Interviewer: The target is a winged helix-turn-helix transcriptional regulator from Ideonella dechloratans.

Its sequence is: MPASPSPIDPDELGAALGELRGLLGRLQRRLRSQSELRQFNTAQVAVFHHLIRHEDATVAELAQVEHMRPQSMGAVVASLQALGLVQGRPDPGDGRKVLLSLTAAGRRAVHDSRASRDDWLLAAVSRLCSPQEQALLVQAVPLLARLADAED

The starting minibinder is: SEEEEREALRDYYVEEFFAAQRAINALLERRERRGDGDGGSEEDERLRRALIARAAEAFLAYVYYSQ

Co-folded model of the target and the binder:
């Protein structure tokens, strides 16, 4: 009777996760170099990603998520507004609050950047990985998603 | 009071922001109806940039007085 897979040694797992953390940073930098968002700083990119995922937000919500002071996040948002990439409207629950969202130009910039990165990544994986290794990558996606979505 | 004055300034600047945003939206709607060419598009683009700058400045003041 086949045995269940044994748990990986915690020390071995810890070492692998440490290496993975470093590799994720390197890969993200490589992917960013393939995108049109590379002219934006880290805070600006974070705002783009939040507004794509959640559609809108207040400056207070963005500041909280990014662990920034509201005035600092306000400057980030204003810079994107000055570029025509972010807009605002009255919050239906409190008309004195601003709900921020991407403009059509902002949505296009994010989608074009994702397409460029995805095209590069697909080509790189197709060239550098065996079919078995590609299958492993596909299986890893939901695991990484669980980690990325984990609550504190 | 100082708090009442801050709230009044916050409210003033958020209204300035929304007014600028409404003007930007109206400009974009006119451009879509016309199917824009060169000359009108250039003047409208300069106006759009000025309104966007005004909106960004008003937004910063709104955030400042919301503290």
């Amino acid at each position: 009777m086949p045995a269940s897979p044994s748990p990986i040694d915690p020390d071995e797992l810890g070492a692998a996760l440490g290496e993975l953390r470093g590799l994720l940073g390197r890969l993200q930098r490589r992917l960013r170099s393939q995108s049109e968002l590379r002219q934006f700083n880290t805070a600006q990119v974070a705002v783009f990603h939040h507004l794509i995922r959640h559609e809108d937000a207040t400056v207070a919500e963005l500041a909280q998520v990014e662990h920034m002071r509201p005035q600092s996040m306000g400057a980030v948002v204003a810079s994107l507004q000055a570029l025509g990439l972010v807009q605002g409207r009255p919050d239906p629950g409190d008309g004195r609050k601003v709900l921020l969202s991407l403009t059509a130009a902002g949505r296009r910039a994010v989608h074009d950047s994702r397409a460029s990165r995805d095209d590069w990544l697909l080509a790189a994986v197709s060239r550098l990985c065996s079919p078995q290794e590609q299958a492993l990558l596909v299986q890893a996606v939901p695991l990484l998603a669980r980690l990325a979505d984990a609550e504190d | 009071s100082e708090e009442e004055e801050r709230e009044a300034l916050r409210d003033y600047y958020v209204e300035e922001f929304f007014a600028a945003q409404r003007a930007i939206n109206a400009l974009l709607e006119r451009r879509e109806r016309r199917g824009d060419g060169d000359g009108g598009s250039e003047e409208d683009e300069r106006l759009r940039r000025a309104l966007i700058a005004r909106a960004a400045e008003a937004f910063l003041a709104y955030v400042y007085y919301s503290q």

Designer: Every structure and binding outcome here comes from computation rather than measurement.

Interviewer: The first candidate combines binder edits L60R and Y64E. L60 rests on target G74, A75 and A78, while Y64 lies against target Q71 and hydrogen-bonds to it through its backbone. What happens?

Designer: The pair is predicted to improve binding and becomes the running best. R60 keeps target A75 and A78, while E64 only grazes Q71. Binder I52 gains target G84 and binder A56 gains Q81 and A82, though binder D11 loses its salt bridge to target R96. The second helix may settle more favorably, but neither edit can be credited alone.

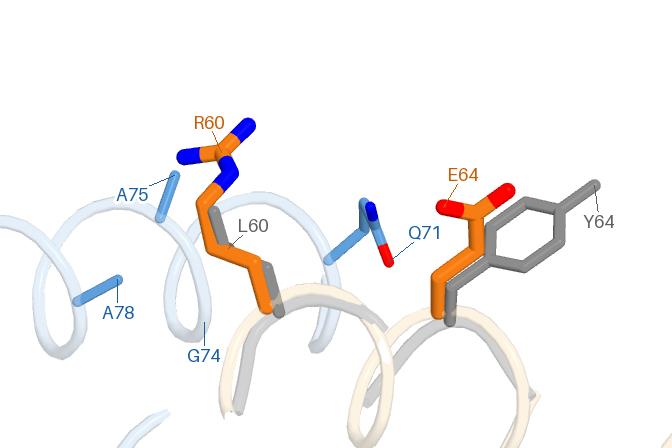
L60R and Y64E near target Q71, G74, A75 and A78, with old side chains gray, new ones orange and target residues blue. Only one of the repeated predictions is pictured each time, with dashes for its possible hydrogen bonds; the text follows the consensus of the predictions, so the two can differ.

Interviewer: In the binder's first helix, F17 touches target G88 and V98. What does F17Y do?

Designer: Predicted binding is about the same, so F17 stays. Tyrosine keeps both contacts and hydrogen-bonds to target Q81 and the G88 backbone, and the D11 salt bridge returns. However, binder Q21 loses its own bond to that backbone and its contact with target Q87, so gains and losses may cancel.

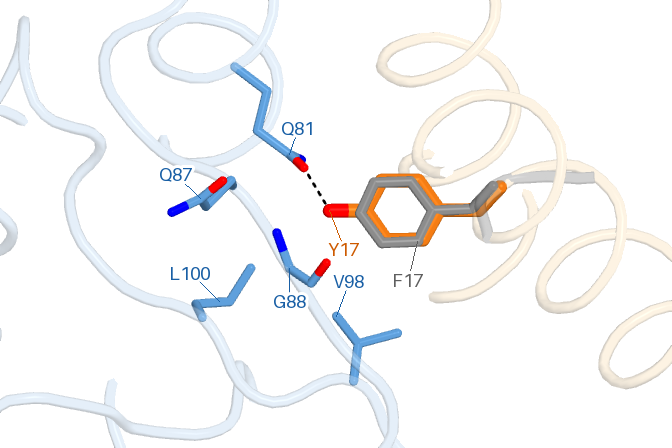
F17Y with target Q81, Q87, G88, V98 and L100.

Interviewer: Binder E64 only brushes target Q71. What about reversing its charge with E64R?

Designer: That makes little predicted difference, and E64 remains. Arginine is just as marginal against Q71, which suggests that charge matters little here.

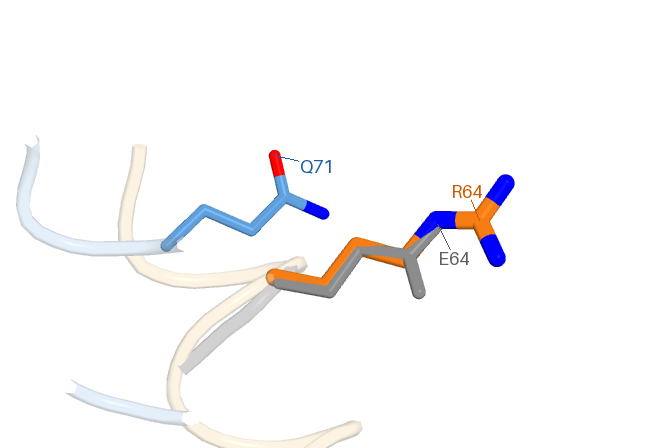
E64R beside target Q71.

Interviewer: In the running best, V63 on the second helix sits against target V59 and G74. How does V63P fare?

Designer: It is predicted to impair binding severely and is dropped. No reliable bound arrangement emerges, so there are no new contacts to read. Proline lacks the backbone hydrogen that a helix uses for bonding, and it may distort this contact-bearing turn.

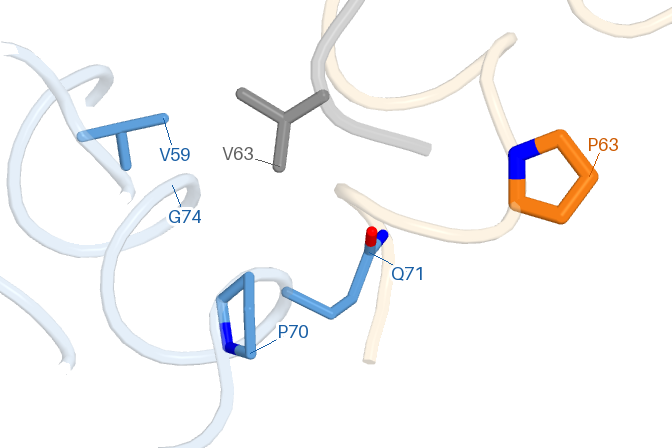
V63P laid onto the earlier design's pose, with target V59, P70, Q71 and G74.

Interviewer: Binder A55 skims target Q81, as E64 does target Q71. What comes of A55G with E64D?

Designer: The prediction hardly moves, and neither edit is kept. Both new residues remain at the fringe. Binder D11 regains its salt bridge and binder Q67 reaches target Q71, without evident benefit.

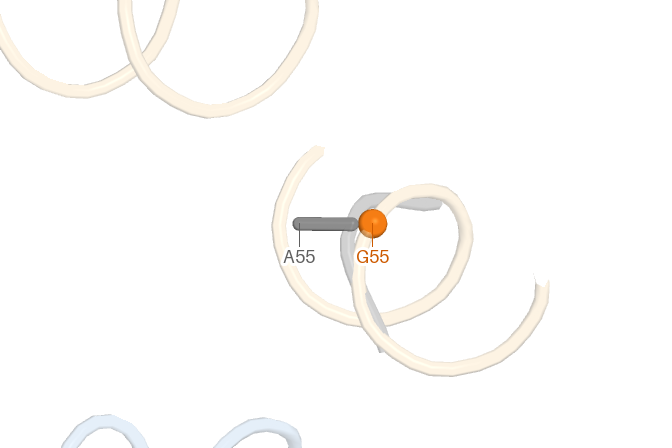
A55G, with no target residue close enough to be drawn.

Interviewer: R48, on the binder's second helix, has no consistent target contact. What about R48Y?

Designer: This edit is predicted to improve binding, and it joins the running best. Y48 makes only glancing contact with target G84, which binder I52 stops touching. The contacts don't explain the gain.

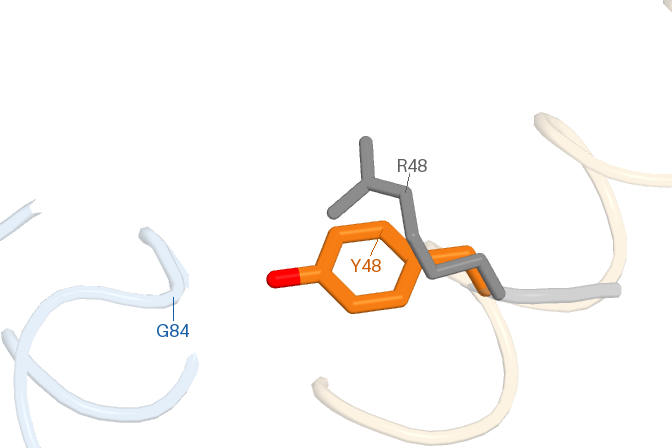
R48Y near target G84.

Interviewer: Binder R60 lies across target A75 and A78. What happens with R60Y?

Designer: Binding is expected to stay level, so R60 is retained. Tyrosine hydrogen-bonds to target Q71 and touches Q71, G74 and A75, but gives up A78. It seems to trade one set of contacts for a comparable one.

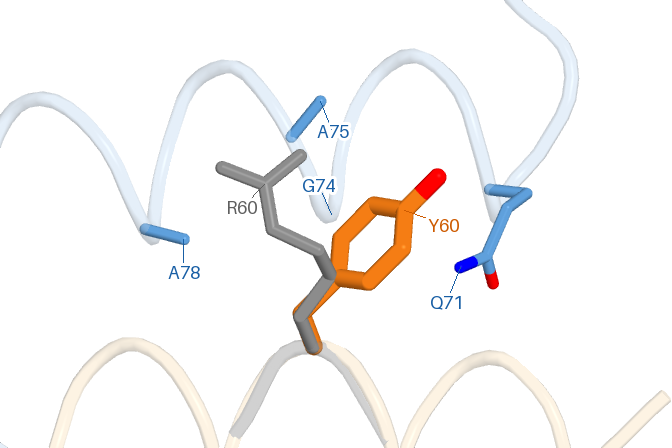
R60Y with target Q71, G74, A75 and A78.

Interviewer: I52, also on the binder's second helix, leans on target A82. How does I52N do?

Designer: Asparagine is predicted to improve binding and is carried forward. It still touches A82, and binder F17 now reaches target Q81. A smaller, polar side chain may suit this edge of the interface, although N52 shows no new hydrogen bond to the target.

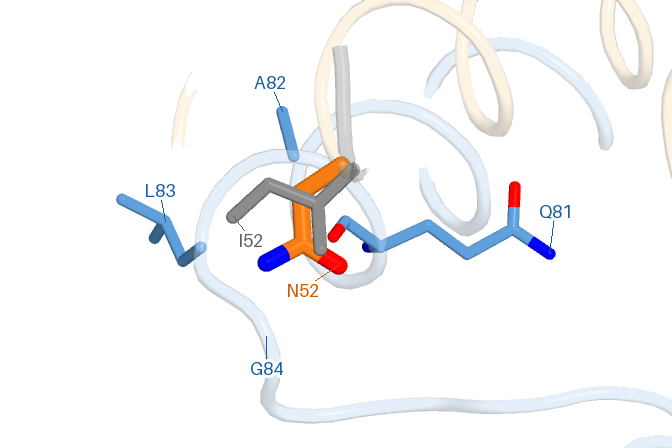
I52N beside target Q81, A82, L83 and G84.

Interviewer: Binder Y62 hydrogen-bonds to the backbone of target R96 and touches V98, while binder V63 meets target V59 and G74. What about Y62K with V63Q?

Designer: Together they are predicted to impair binding greatly, and both are discarded. The candidate cannot be placed on the target with confidence. Replacing a ring and a compact nonpolar group with flexible polar chains plausibly undoes the packing here, but either edit could be responsible.

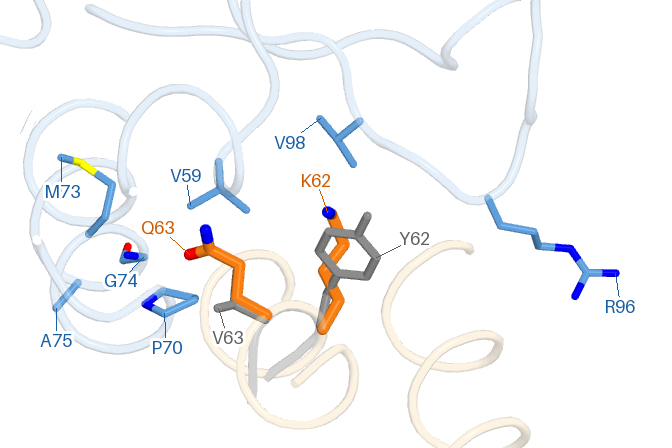
Y62K and V63Q laid onto the earlier design's pose, near target V59, G74, R96 and V98.

Interviewer: On the binder's first helix, F17 contacts target Q81, G88 and V98, and F18 covers target R89, P90 and V98. What do F17S and F18E do together?

Designer: The prediction is heavily impaired binding, with no dependable pose, so both phenylalanines stay. Their rings cover nonpolar surface along the target's strands, which a small serine and a charged glutamate probably cannot do. Their separate effects are unknown.

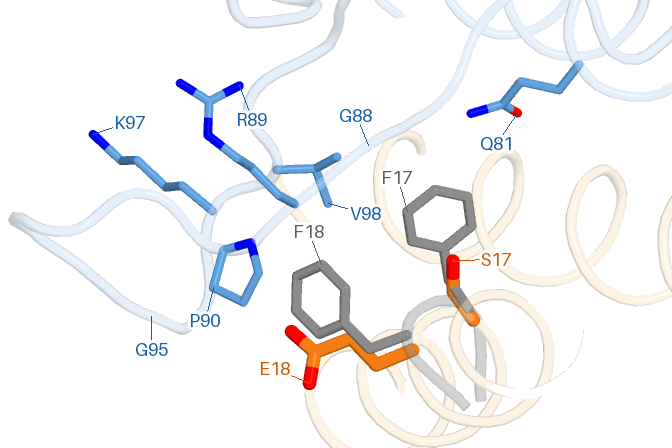
F17S and F18E laid onto the earlier design's pose, near target Q81, G88, R89, P90 and V98.

Interviewer: Farther along that helix, binder N25 just reaches target Q87. And N25T?

Designer: Modelled binding is essentially unchanged, and N25 stays. Threonine makes no lasting target contact, so that light touch appears dispensable.

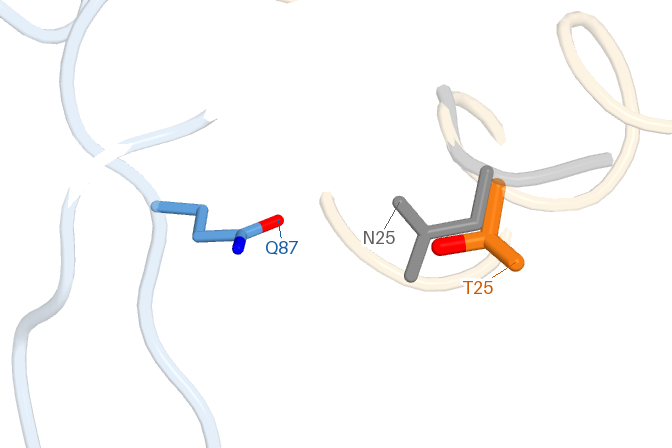
N25T near target Q87.

Interviewer: Another candidate pairs F17T with V63Y. Binder F17 meets target Q81, G88 and V98, and binder V63 meets target V59 and G74. What is the result?

Designer: It is predicted to impair binding sharply, leaving the running best as it is. No convincing complex forms in the model. Threonine may leave a gap on the strands, or tyrosine may crowd the space that valine fits, but this candidate cannot separate the two.

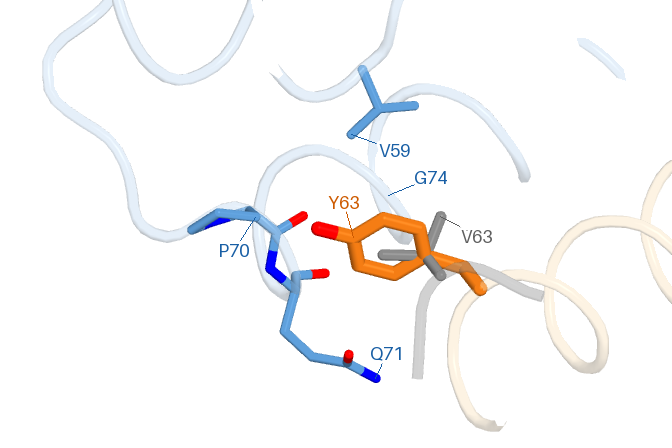
V63Y with target V59, P70, Q71 and G74.

Interviewer: F17Y comes up again, now in a binder carrying Y48 and N52, where F17 touches target Q81 as well as G88 and V98. How does it fare here?

Designer: Once more predicted binding holds steady, and F17 is kept. Tyrosine hydrogen-bonds to target Q81 and the G88 backbone, and binder Q21 and N52 also bond to Q81. Yet Q21 loses its bond to G88, and binder F59 loses contact with Q81. In both settings, the hydroxyl seems to rearrange interactions without a net gain.

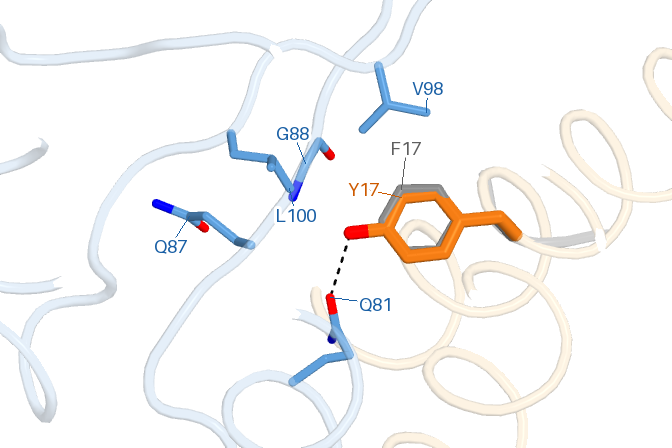
F17Y among target Q81, Q87, G88, V98 and L100.

Interviewer: Binder F59, on the second helix, nestles among target V59, V77, Q81, V98 and L100, while binder E64 grazes target Q71. What about F59H with E64A?

Designer: This pair is predicted to impair binding by a wide margin and is set aside, with no trustworthy pose to inspect. F59H is the likelier cause, since it puts a smaller, more polar ring in a mostly hydrophobic pocket, and position 64 tolerates other substitutions. That remains an inference, as neither edit appears alone.

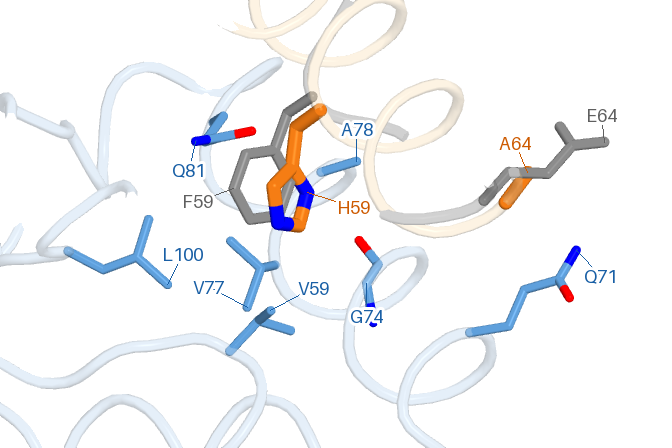
F59H and E64A laid onto the earlier design's pose, near target V59, Q71, V77, Q81 and L100.

Interviewer: Binder Y48 lightly touches target G84. What does Y48I change?

Designer: Very little in predicted binding, so Y48 stays. Isoleucine has no stable target contact yet does about as well. The earlier gain may therefore owe more to removing arginine than to anything specific to tyrosine.

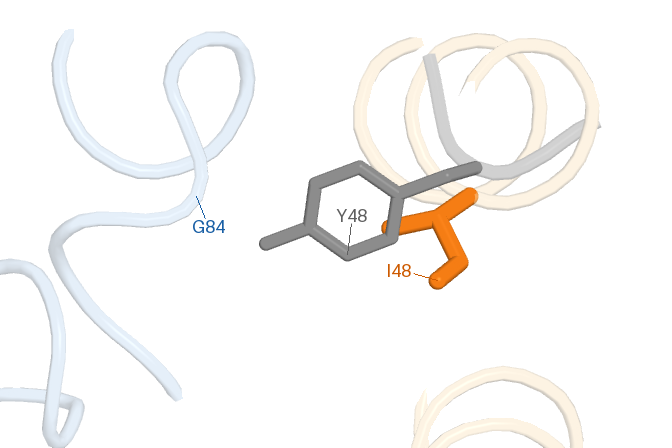
Y48I near target G84.

Interviewer: V14, on the binder's first helix, has only faint contact with target R96 and V98 in the running best. What happens with V14E?

Designer: Glutamate is predicted to impair binding drastically, and V14 is retained. Although a salt bridge to R96 might seem possible, the model finds no credible placement. Valine's faint contacts don't account for so large an effect. Perhaps the charge would be partly buried near target V98, or would repel binder D11 one turn away.

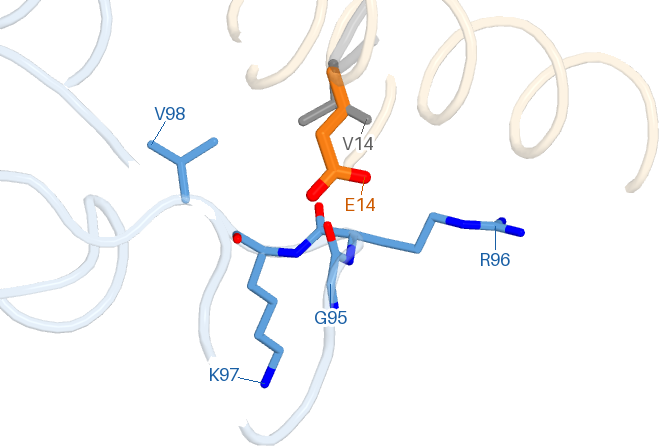
V14E laid onto the earlier design's pose, with target G95, R96, K97 and V98.

Interviewer: Which design is best overall?

Designer: The one carrying R48Y, I52N, L60R and Y64E. Together these edits are predicted to improve binding greatly over the start, and the interface is modelled with confidence.

Its sequence is: SEEEEREALRDYYVEEFFAAQRAINALLERRERRGDGDGGSEEDERLYRALNARAAEAFRAYVEYSQ

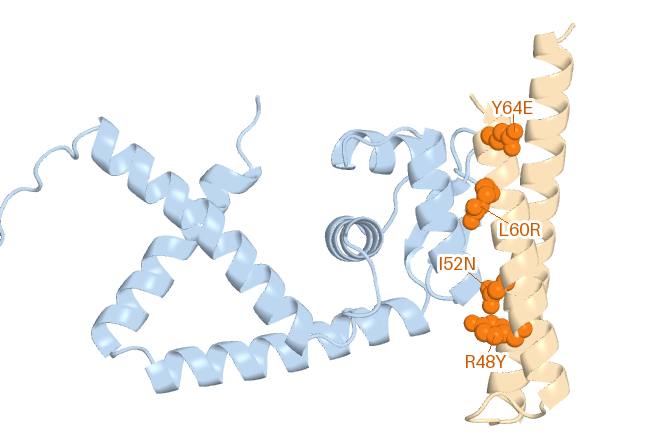
The whole final complex, with the target pale blue, the binder pale orange and side chains that differ from the start as orange spheres.

Interviewer: What does this target want from a binder?

Designer: The predictions favor a nonpolar core, with binder F59 in the pocket around target V59, V77, V98 and L100, and aromatic rings at binder 17 and 18 over the target's strands. Nearby they favor binder Y62 against target V98 and a compact, nonpolar residue at binder 63. Much of this rests on paired edits, so individual contributions are uncertain.

Around that core, binder Q21 and Y62 hydrogen-bond to the target backbone, and binder D11 pairs with target R96, although binder R10 puts a like charge close by. At the binder's edges, the predictions favor asparagine over isoleucine at 52 and tyrosine or isoleucine over arginine at 48. They accept arginine or tyrosine at 60 and either charge at 64.

They argue against glutamate at binder 14, proline at 63, and combinations that swap core rings for polar side chains or enlarge residue 63. Extra hydrogen bonds that displace existing contacts bring no predicted advantage here.